# Mutating a nanobody against a rubrerythrin-domain protein

The target is a rubrerythrin diiron-binding domain-containing protein from *Carboxydothermus*. The site is a mostly helical surface that mixes hydrophobic and charged side chains. All structures and binding effects here are computed, and none has been observed experimentally.

Target sequence: MNLDKLVEMLDKALKDEKEAELFYTEVLKATNDYLVREAFVEARHDEREHIVKISDLYRDLTGKSPVITGVLPEKVTNIKEAVQKAIKGEEAAIRDYLEIINYSTLEKVDRVIYEIRNDEIVHLEKFQALYHTL

Starting nanobody: QVQLQESGGGSVQPGGSLTLSCAASGYTFIIDAMGWFRQAPGKENEGVAAIRTNKGTTTYADSVKGRFTISRDNAKDTVYLRMNSLKPEDTAIYYCASSTHRELSLSVRLYWGQGTQVTVSS

Structure prediction before any mutation:
Amino acid sequence: MNLDKLVEMLDKALKDEKEAELFYTEVLKATNDYLVREAFVEARHDEREHIVKISDLYRDLTGKSPVITGVLPEKVTNIKEAVQKAIKGEEAAIRDYLEIINYSTLEKVDRVIYEIRNDEIVHLEKFQALYHTL
Amino acid sequence: QVQLQESGGGSVQPGGSLTLSCAASGYTFIIDAMGWFRQAPGKENEGVAAIRTNKGTTTYADSVKGRFTISRDNAKDTVYLRMNSLKPEDTAIYYCASSTHRELSLSVRLYWGQGTQVTVSS
């Protein structure tokens, strides 16, 4: 296992989590629908917690705090399309976290990233159910 | 999201062998554990063997250790249960199960197959 590569993978995960958090905030600005809001508030909360957990791993491995940046998302104008985009994002996150798990030989990384990945699977299932109601 | 299809069940005499297979399809990228439970008539559902599909770590019930081997095909989303030295008390419906968790446990959400009968009798 190359430690620099693992750190790069965590950096990318942090960036992707921040982008998801920002995107979910835009969805929440765009709708008062109770079911949509319930799903996205929960997911955004989890994304914020994931940033903390991955940052802790990053500090444990490097002795330094990560620099977390994200590209601001476009304004949400179509909720059904936004939910579909959220579904695709969650699928990508689940695959990317599996790559980290498979690459790392560290039990702490395996444990923490599996917890995060399971949250993303819950988000995926809830967004898929939501999509079918819209 | 995940569909499981078992095969390989049947009847065998004591001391015999069978191999069960379970193929996963659908959203298989969410699976981390697969394995087998069994239920004999009048008994509770019992975990038999499990494997972490990514790490390959295996676990076994005490009653089958040394006789049963769980394995996976890395290319096919398929797990196998090789059952040797079969005894009448191994008679049960065997259910393939999968989980998004690292453990295959009745305390977590499981995706289930339809079951396959294994009968061990004289």

Numbering runs sequentially along each chain, without an antibody scheme. The nanobody starts with all three binding loops on the target: CDR1 (including Y27, F29, I30 and D32), CDR2 (R52, N54, K55) and CDR3 (T100, R102, R109, Y111). Each design mutates the best one so far, called the reference, and is compared with it.

## H101→R

With H101→R in CDR3, predicted affinity is essentially unchanged. The histidine only grazes target N118, and the arginine variant cannot be placed reliably, so its contacts are unknown. The starting design remains the reference.

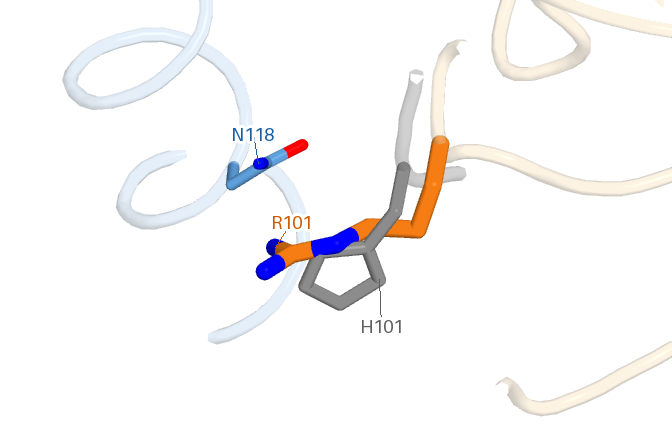
H101→R beside target N118, with the old side chain gray, the new one orange and target residues blue. Each close-up shows one of several predicted models, with close polar atoms joined by dashes; some don't hold up in repeat predictions, and the text doesn't count them.

## R102→K

R102→K leaves computed binding about level. Lysine keeps arginine's salt bridge to target D110 and its packing on Y114, but loses the bridge to E107. Gains and losses elsewhere may cancel out, and the mutation is not kept.

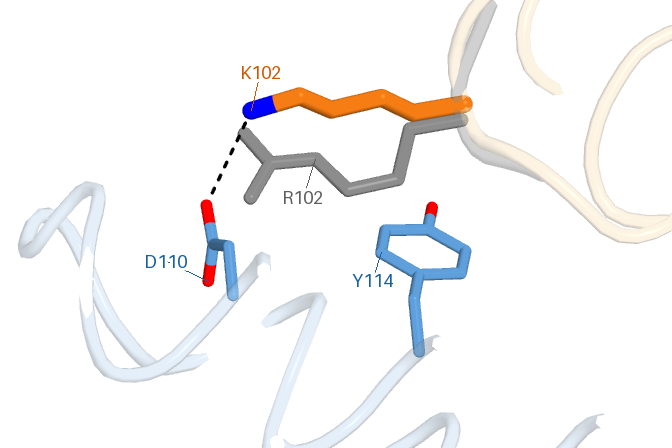
R102→K with target D110 and Y114, the old binder laid onto the new pose.

## D32→Y

In CDR1, D32→Y is computed to be neutral. Tyrosine still rests against target Y114 but gives up aspartate's hydrogen bond to it. New backbone hydrogen bonds form elsewhere, while binder R52 and R102 lose salt bridges. The reference stays.

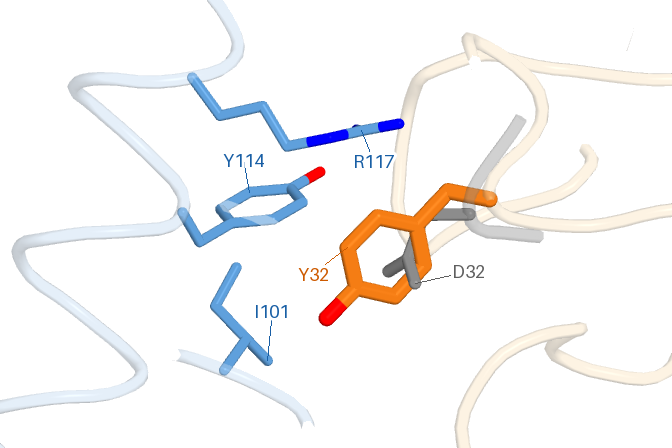
D32→Y among target I101, Y114 and R117.

## D32→F

Predicted affinity increases with D32→F. Phenylalanine also gives up the hydrogen bond, but packs against target L98 and I101 as well as Y114. The surrounding polar contacts shift much as they did with tyrosine, so the gain probably comes from covering this hydrophobic patch, which may suit tyrosine's hydroxyl less well. This design becomes the reference.

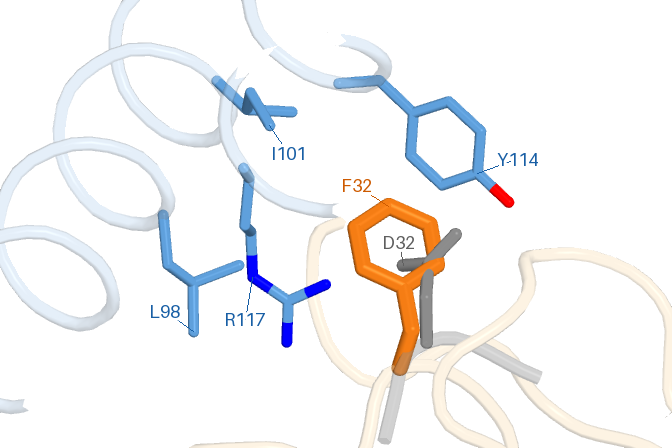
D32→F with target L98, I101, Y114 and R117.

## F29→L

F29→L sends computed binding sharply down. The reference's phenylalanine lies against target E91, I94, R95 and L124, while its backbone hydrogen-bonds to R117. The leucine variant has no dependable pose, but a smaller side chain plausibly cannot span that surface. F29 stays.

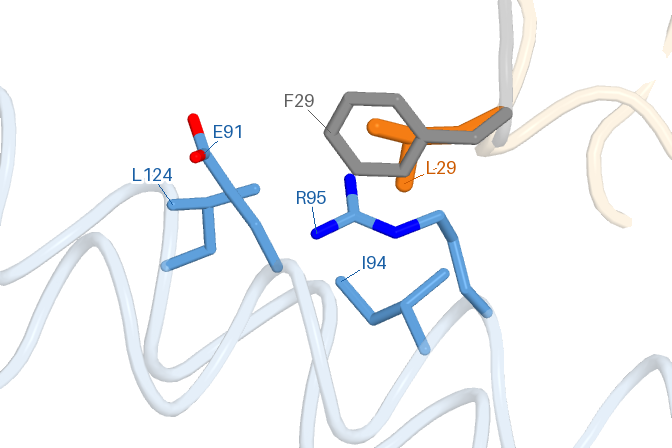
F29→L near target E91, I94, R95 and L124.

## Y27→N/T100→V/Y111→V

The combination Y27→N/T100→V/Y111→V is computed to be strongly unfavorable and is dropped. In the reference, Y27 hydrogen-bonds to target E91 and Q128 and packs against E91 and L124. T100 sits on target I121, and Y111 just brushes E125. The mutant's placement is uncertain, and no single mutation can be assigned the blame.

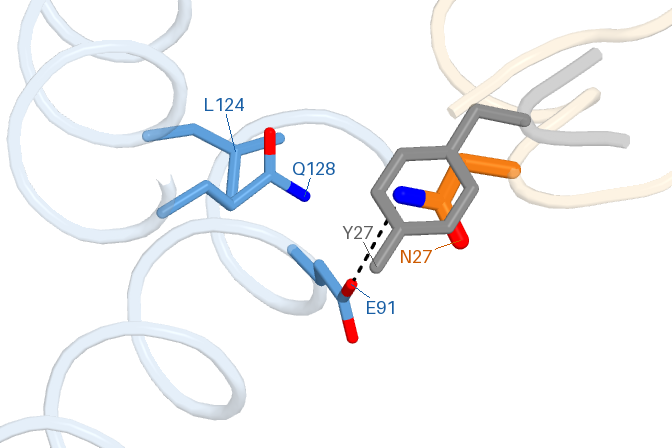
Y27→N, one of this design's mutations, with target E91, L124 and Q128.

## K55→A

With K55→A in CDR2, predicted affinity decreases steeply. Lysine hydrogen-bonds to the backbone of target S104 and forms a salt bridge with D110. The model cannot settle on a pose for the mutant, but alanine has neither the reach nor the charge for these contacts. K55 is retained.

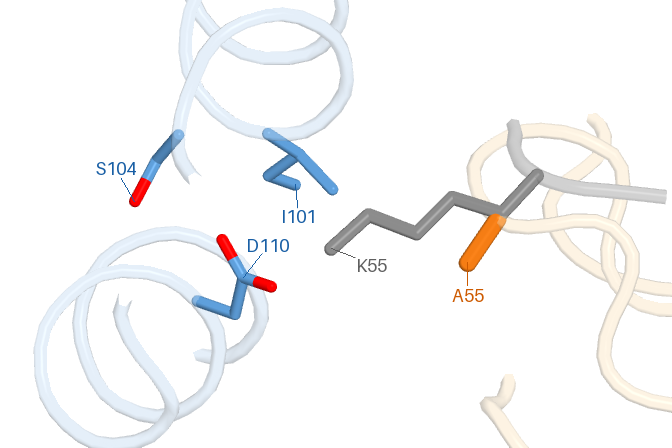
K55→A near target I101, S104 and D110.

## I30→K

Computed binding goes down by a large margin with I30→K. Isoleucine's steady contact is a backbone hydrogen bond to target R117, which lysine could in principle keep. With no reliable mutant pose, one guess is that a positive charge sits badly near R117 and the hydrophobic I121. The reference is unchanged.

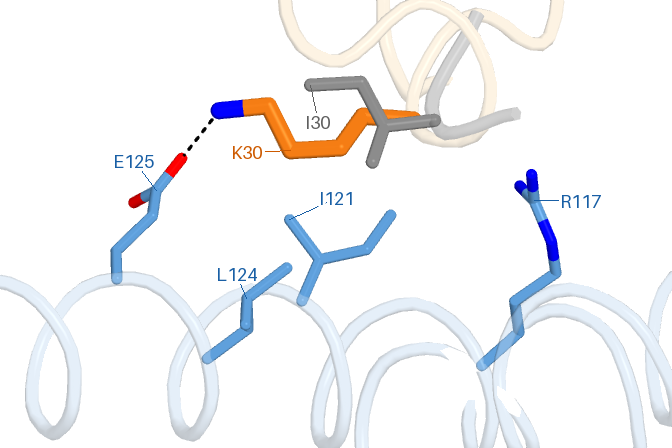
I30→K with target R117, I121, L124 and E125.

## Y27→P

Y27→P brings a large decrease in predicted affinity and is discarded. The mutant's binding geometry is unresolved. Proline cannot supply tyrosine's side-chain hydrogen bonds to target E91 and Q128, and its rigid backbone may also distort CDR1.

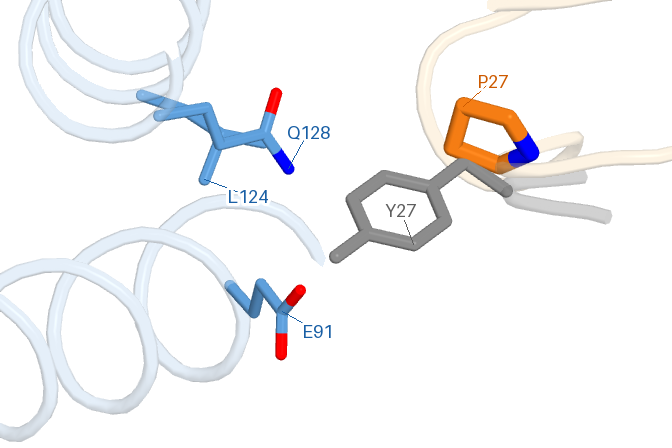
Y27→P beside target E91, L124 and Q128.

## F32→L

F32→L is computed to be unfavorable, and no trustworthy pose emerges. Leucine is hydrophobic, but it may be too small to cover target L98, I101 and Y114 as the ring does, and it cannot hydrogen-bond like the original aspartate. F32 stays.

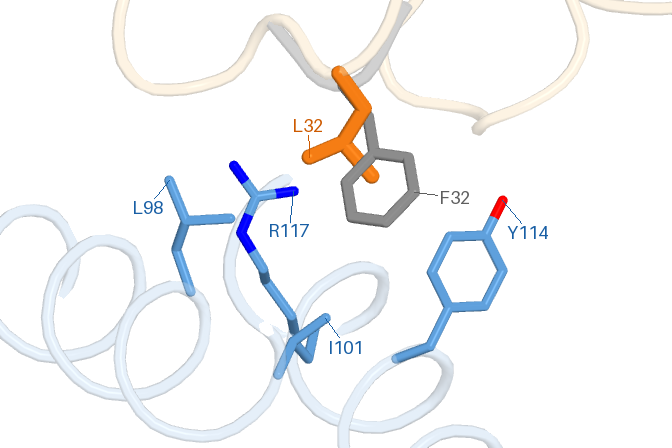
F32→L among target L98, I101, Y114 and R117.

## F29→I

For F29→I, computed binding goes far down, so the reference holds. Like the leucine variant, this one cannot be positioned with confidence. Together they suggest that the surface around target I94 and R95 calls for a broad, flat ring, and that hydrophobicity alone is insufficient.

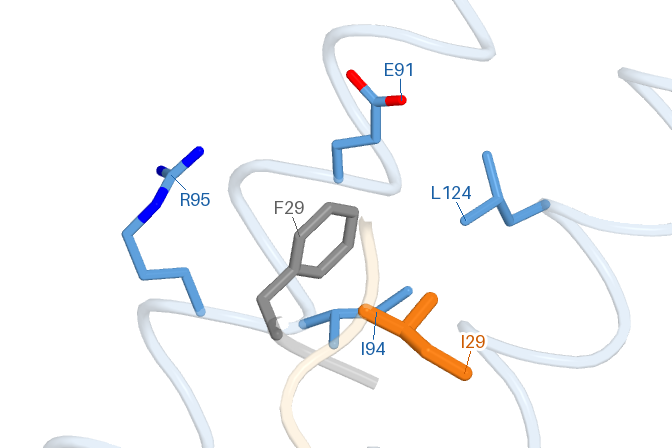
F29→I near target E91, I94, R95 and L124.

## R102→K, with F32 present

On the current reference, R102→K increases predicted affinity and is carried forward. Arginine and lysine both pack on target Y114 and hydrogen-bond to it through their backbone, so the contacts do not explain the gain. Arginine's original salt bridges are already absent here, which may make it cheaper to replace than in the starting design.

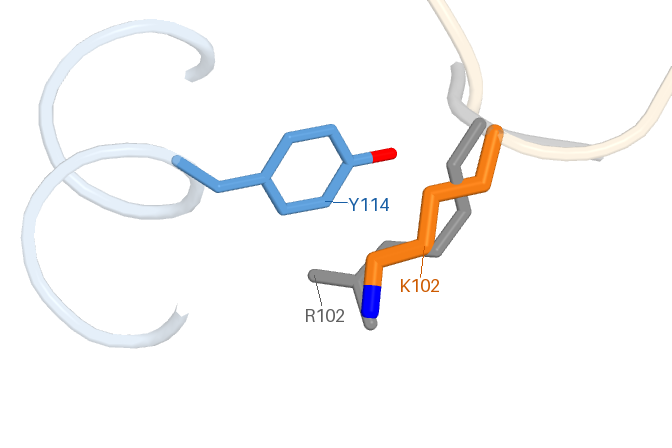
R102→K against target Y114.

## H101→R, with F32 and K102 present

Computed binding goes up when H101→R is added, making this the new reference. Histidine makes only glancing contact with target Y114, whereas arginine packs against N118, perhaps thanks to its longer reach. The same mutation was neutral at the start, so its effect appears to depend on the surrounding residues.

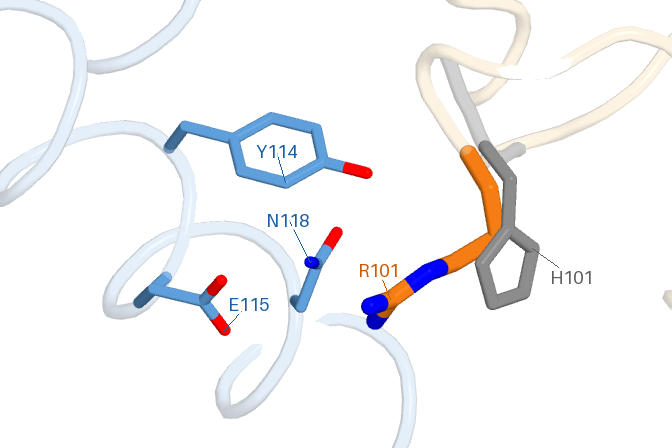
H101→R with target Y114, E115 and N118.

## N54→T

N54→T in CDR2 is computed to be highly unfavorable. Asparagine packs on target I101, and threonine touches both I101 and L98, but the backbone hydrogen bond from binder I30 to target R117 disappears. The branched threonine may nudge the loops out of position, though the contacts hardly account for so large a drop. N54 stays.

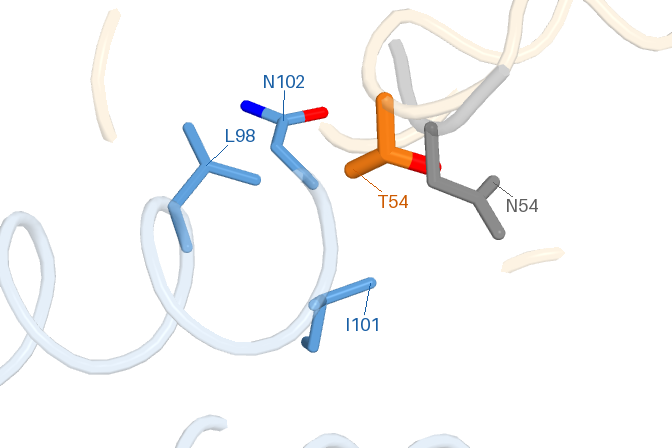
N54→T beside target L98, I101 and N102.

## Y27→L

Predicted affinity decreases with Y27→L. Tyrosine's hydrogen bonds to target E91 and Q128 and its packing on L124 give way to a faint contact with Q128. Binder I30 also loses its hydrogen bond to target R117. Leucine probably lacks the length and polar tip this spot favors, and Y27 is kept.

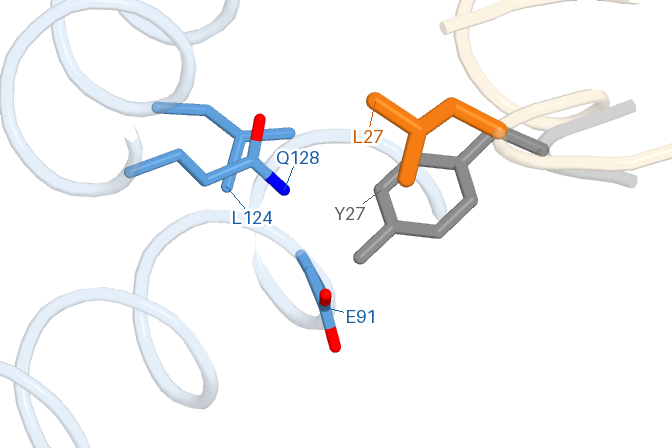
Y27→L with target E91, L124 and Q128.

## I30→L/R52→L/T53→V

I30→L/R52→L/T53→V is computed to be favorable and becomes the reference. L30 keeps the backbone hydrogen bond to target R117 and adds packing on I94 and I121. Position 52 has no persistent target contact before or after, and position 53 only skims target L98 and N102 in both. Elsewhere, binder T100 gains a backbone hydrogen bond to target R117, while Y27 loses its bond to Q128. The L30 packing is a plausible contributor, but the three mutations are not tested separately.

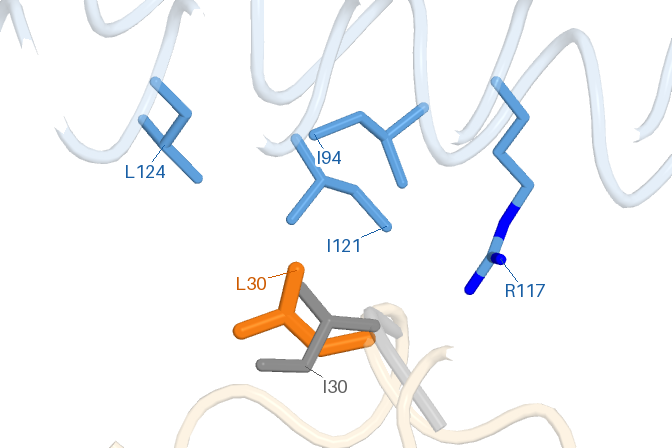
I30→L, one of this design's mutations, among target I94, R117, I121 and L124.

## What this target wants

The best design overall carries I30→L/D32→F/R52→L/T53→V/H101→R/R102→K. Its predicted affinity is far above that of the start, and its interface is modelled with confidence.

Final nanobody: QVQLQESGGGSVQPGGSLTLSCAASGYTFLIFAMGWFRQAPGKENEGVAAILVNKGTTTYADSVKGRFTISRDNAKDTVYLRMNSLKPEDTAIYYCASSTRKELSLSVRLYWGQGTQVTVSS

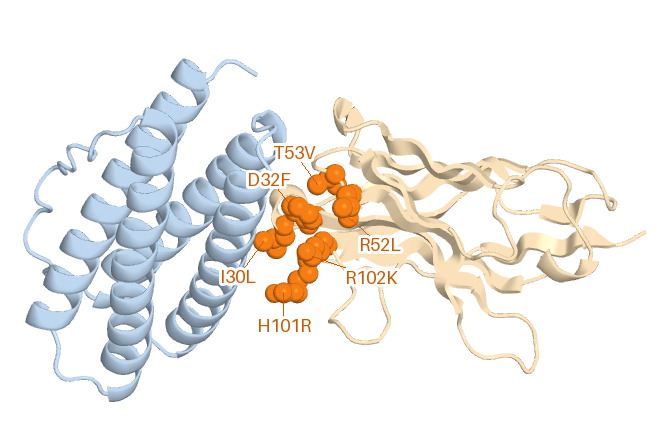
The final complex, with the target pale blue, the binder pale orange and side chains that differ from the start as orange spheres.

The predictions favor an interface built around CDR1: tyrosine at 27 to hydrogen-bond with target E91, phenylalanine at 29 against I94 and R95, and phenylalanine at 32 across L98, I101 and Y114. An aliphatic residue at 30 fits near target I94 and I121, while the backbones of binder residues 29, 30 and 100 engage target R117.

In CDR2, they favor asparagine at 54 and lysine at 55, the latter reaching target D110 and the backbone of I101 and S104. In CDR3, lysine at 102 is preferred once F32 is present, and arginine at 101 helps on that background, although it has no steady contact in the final model. Binder R109 pairs with target E125 but is never varied.

The predictions argue against replacing the rings at 27, 29 or 32 with smaller aliphatic residues, putting proline at 27, lysine at 30 or threonine at 54, and trimming K55 to alanine.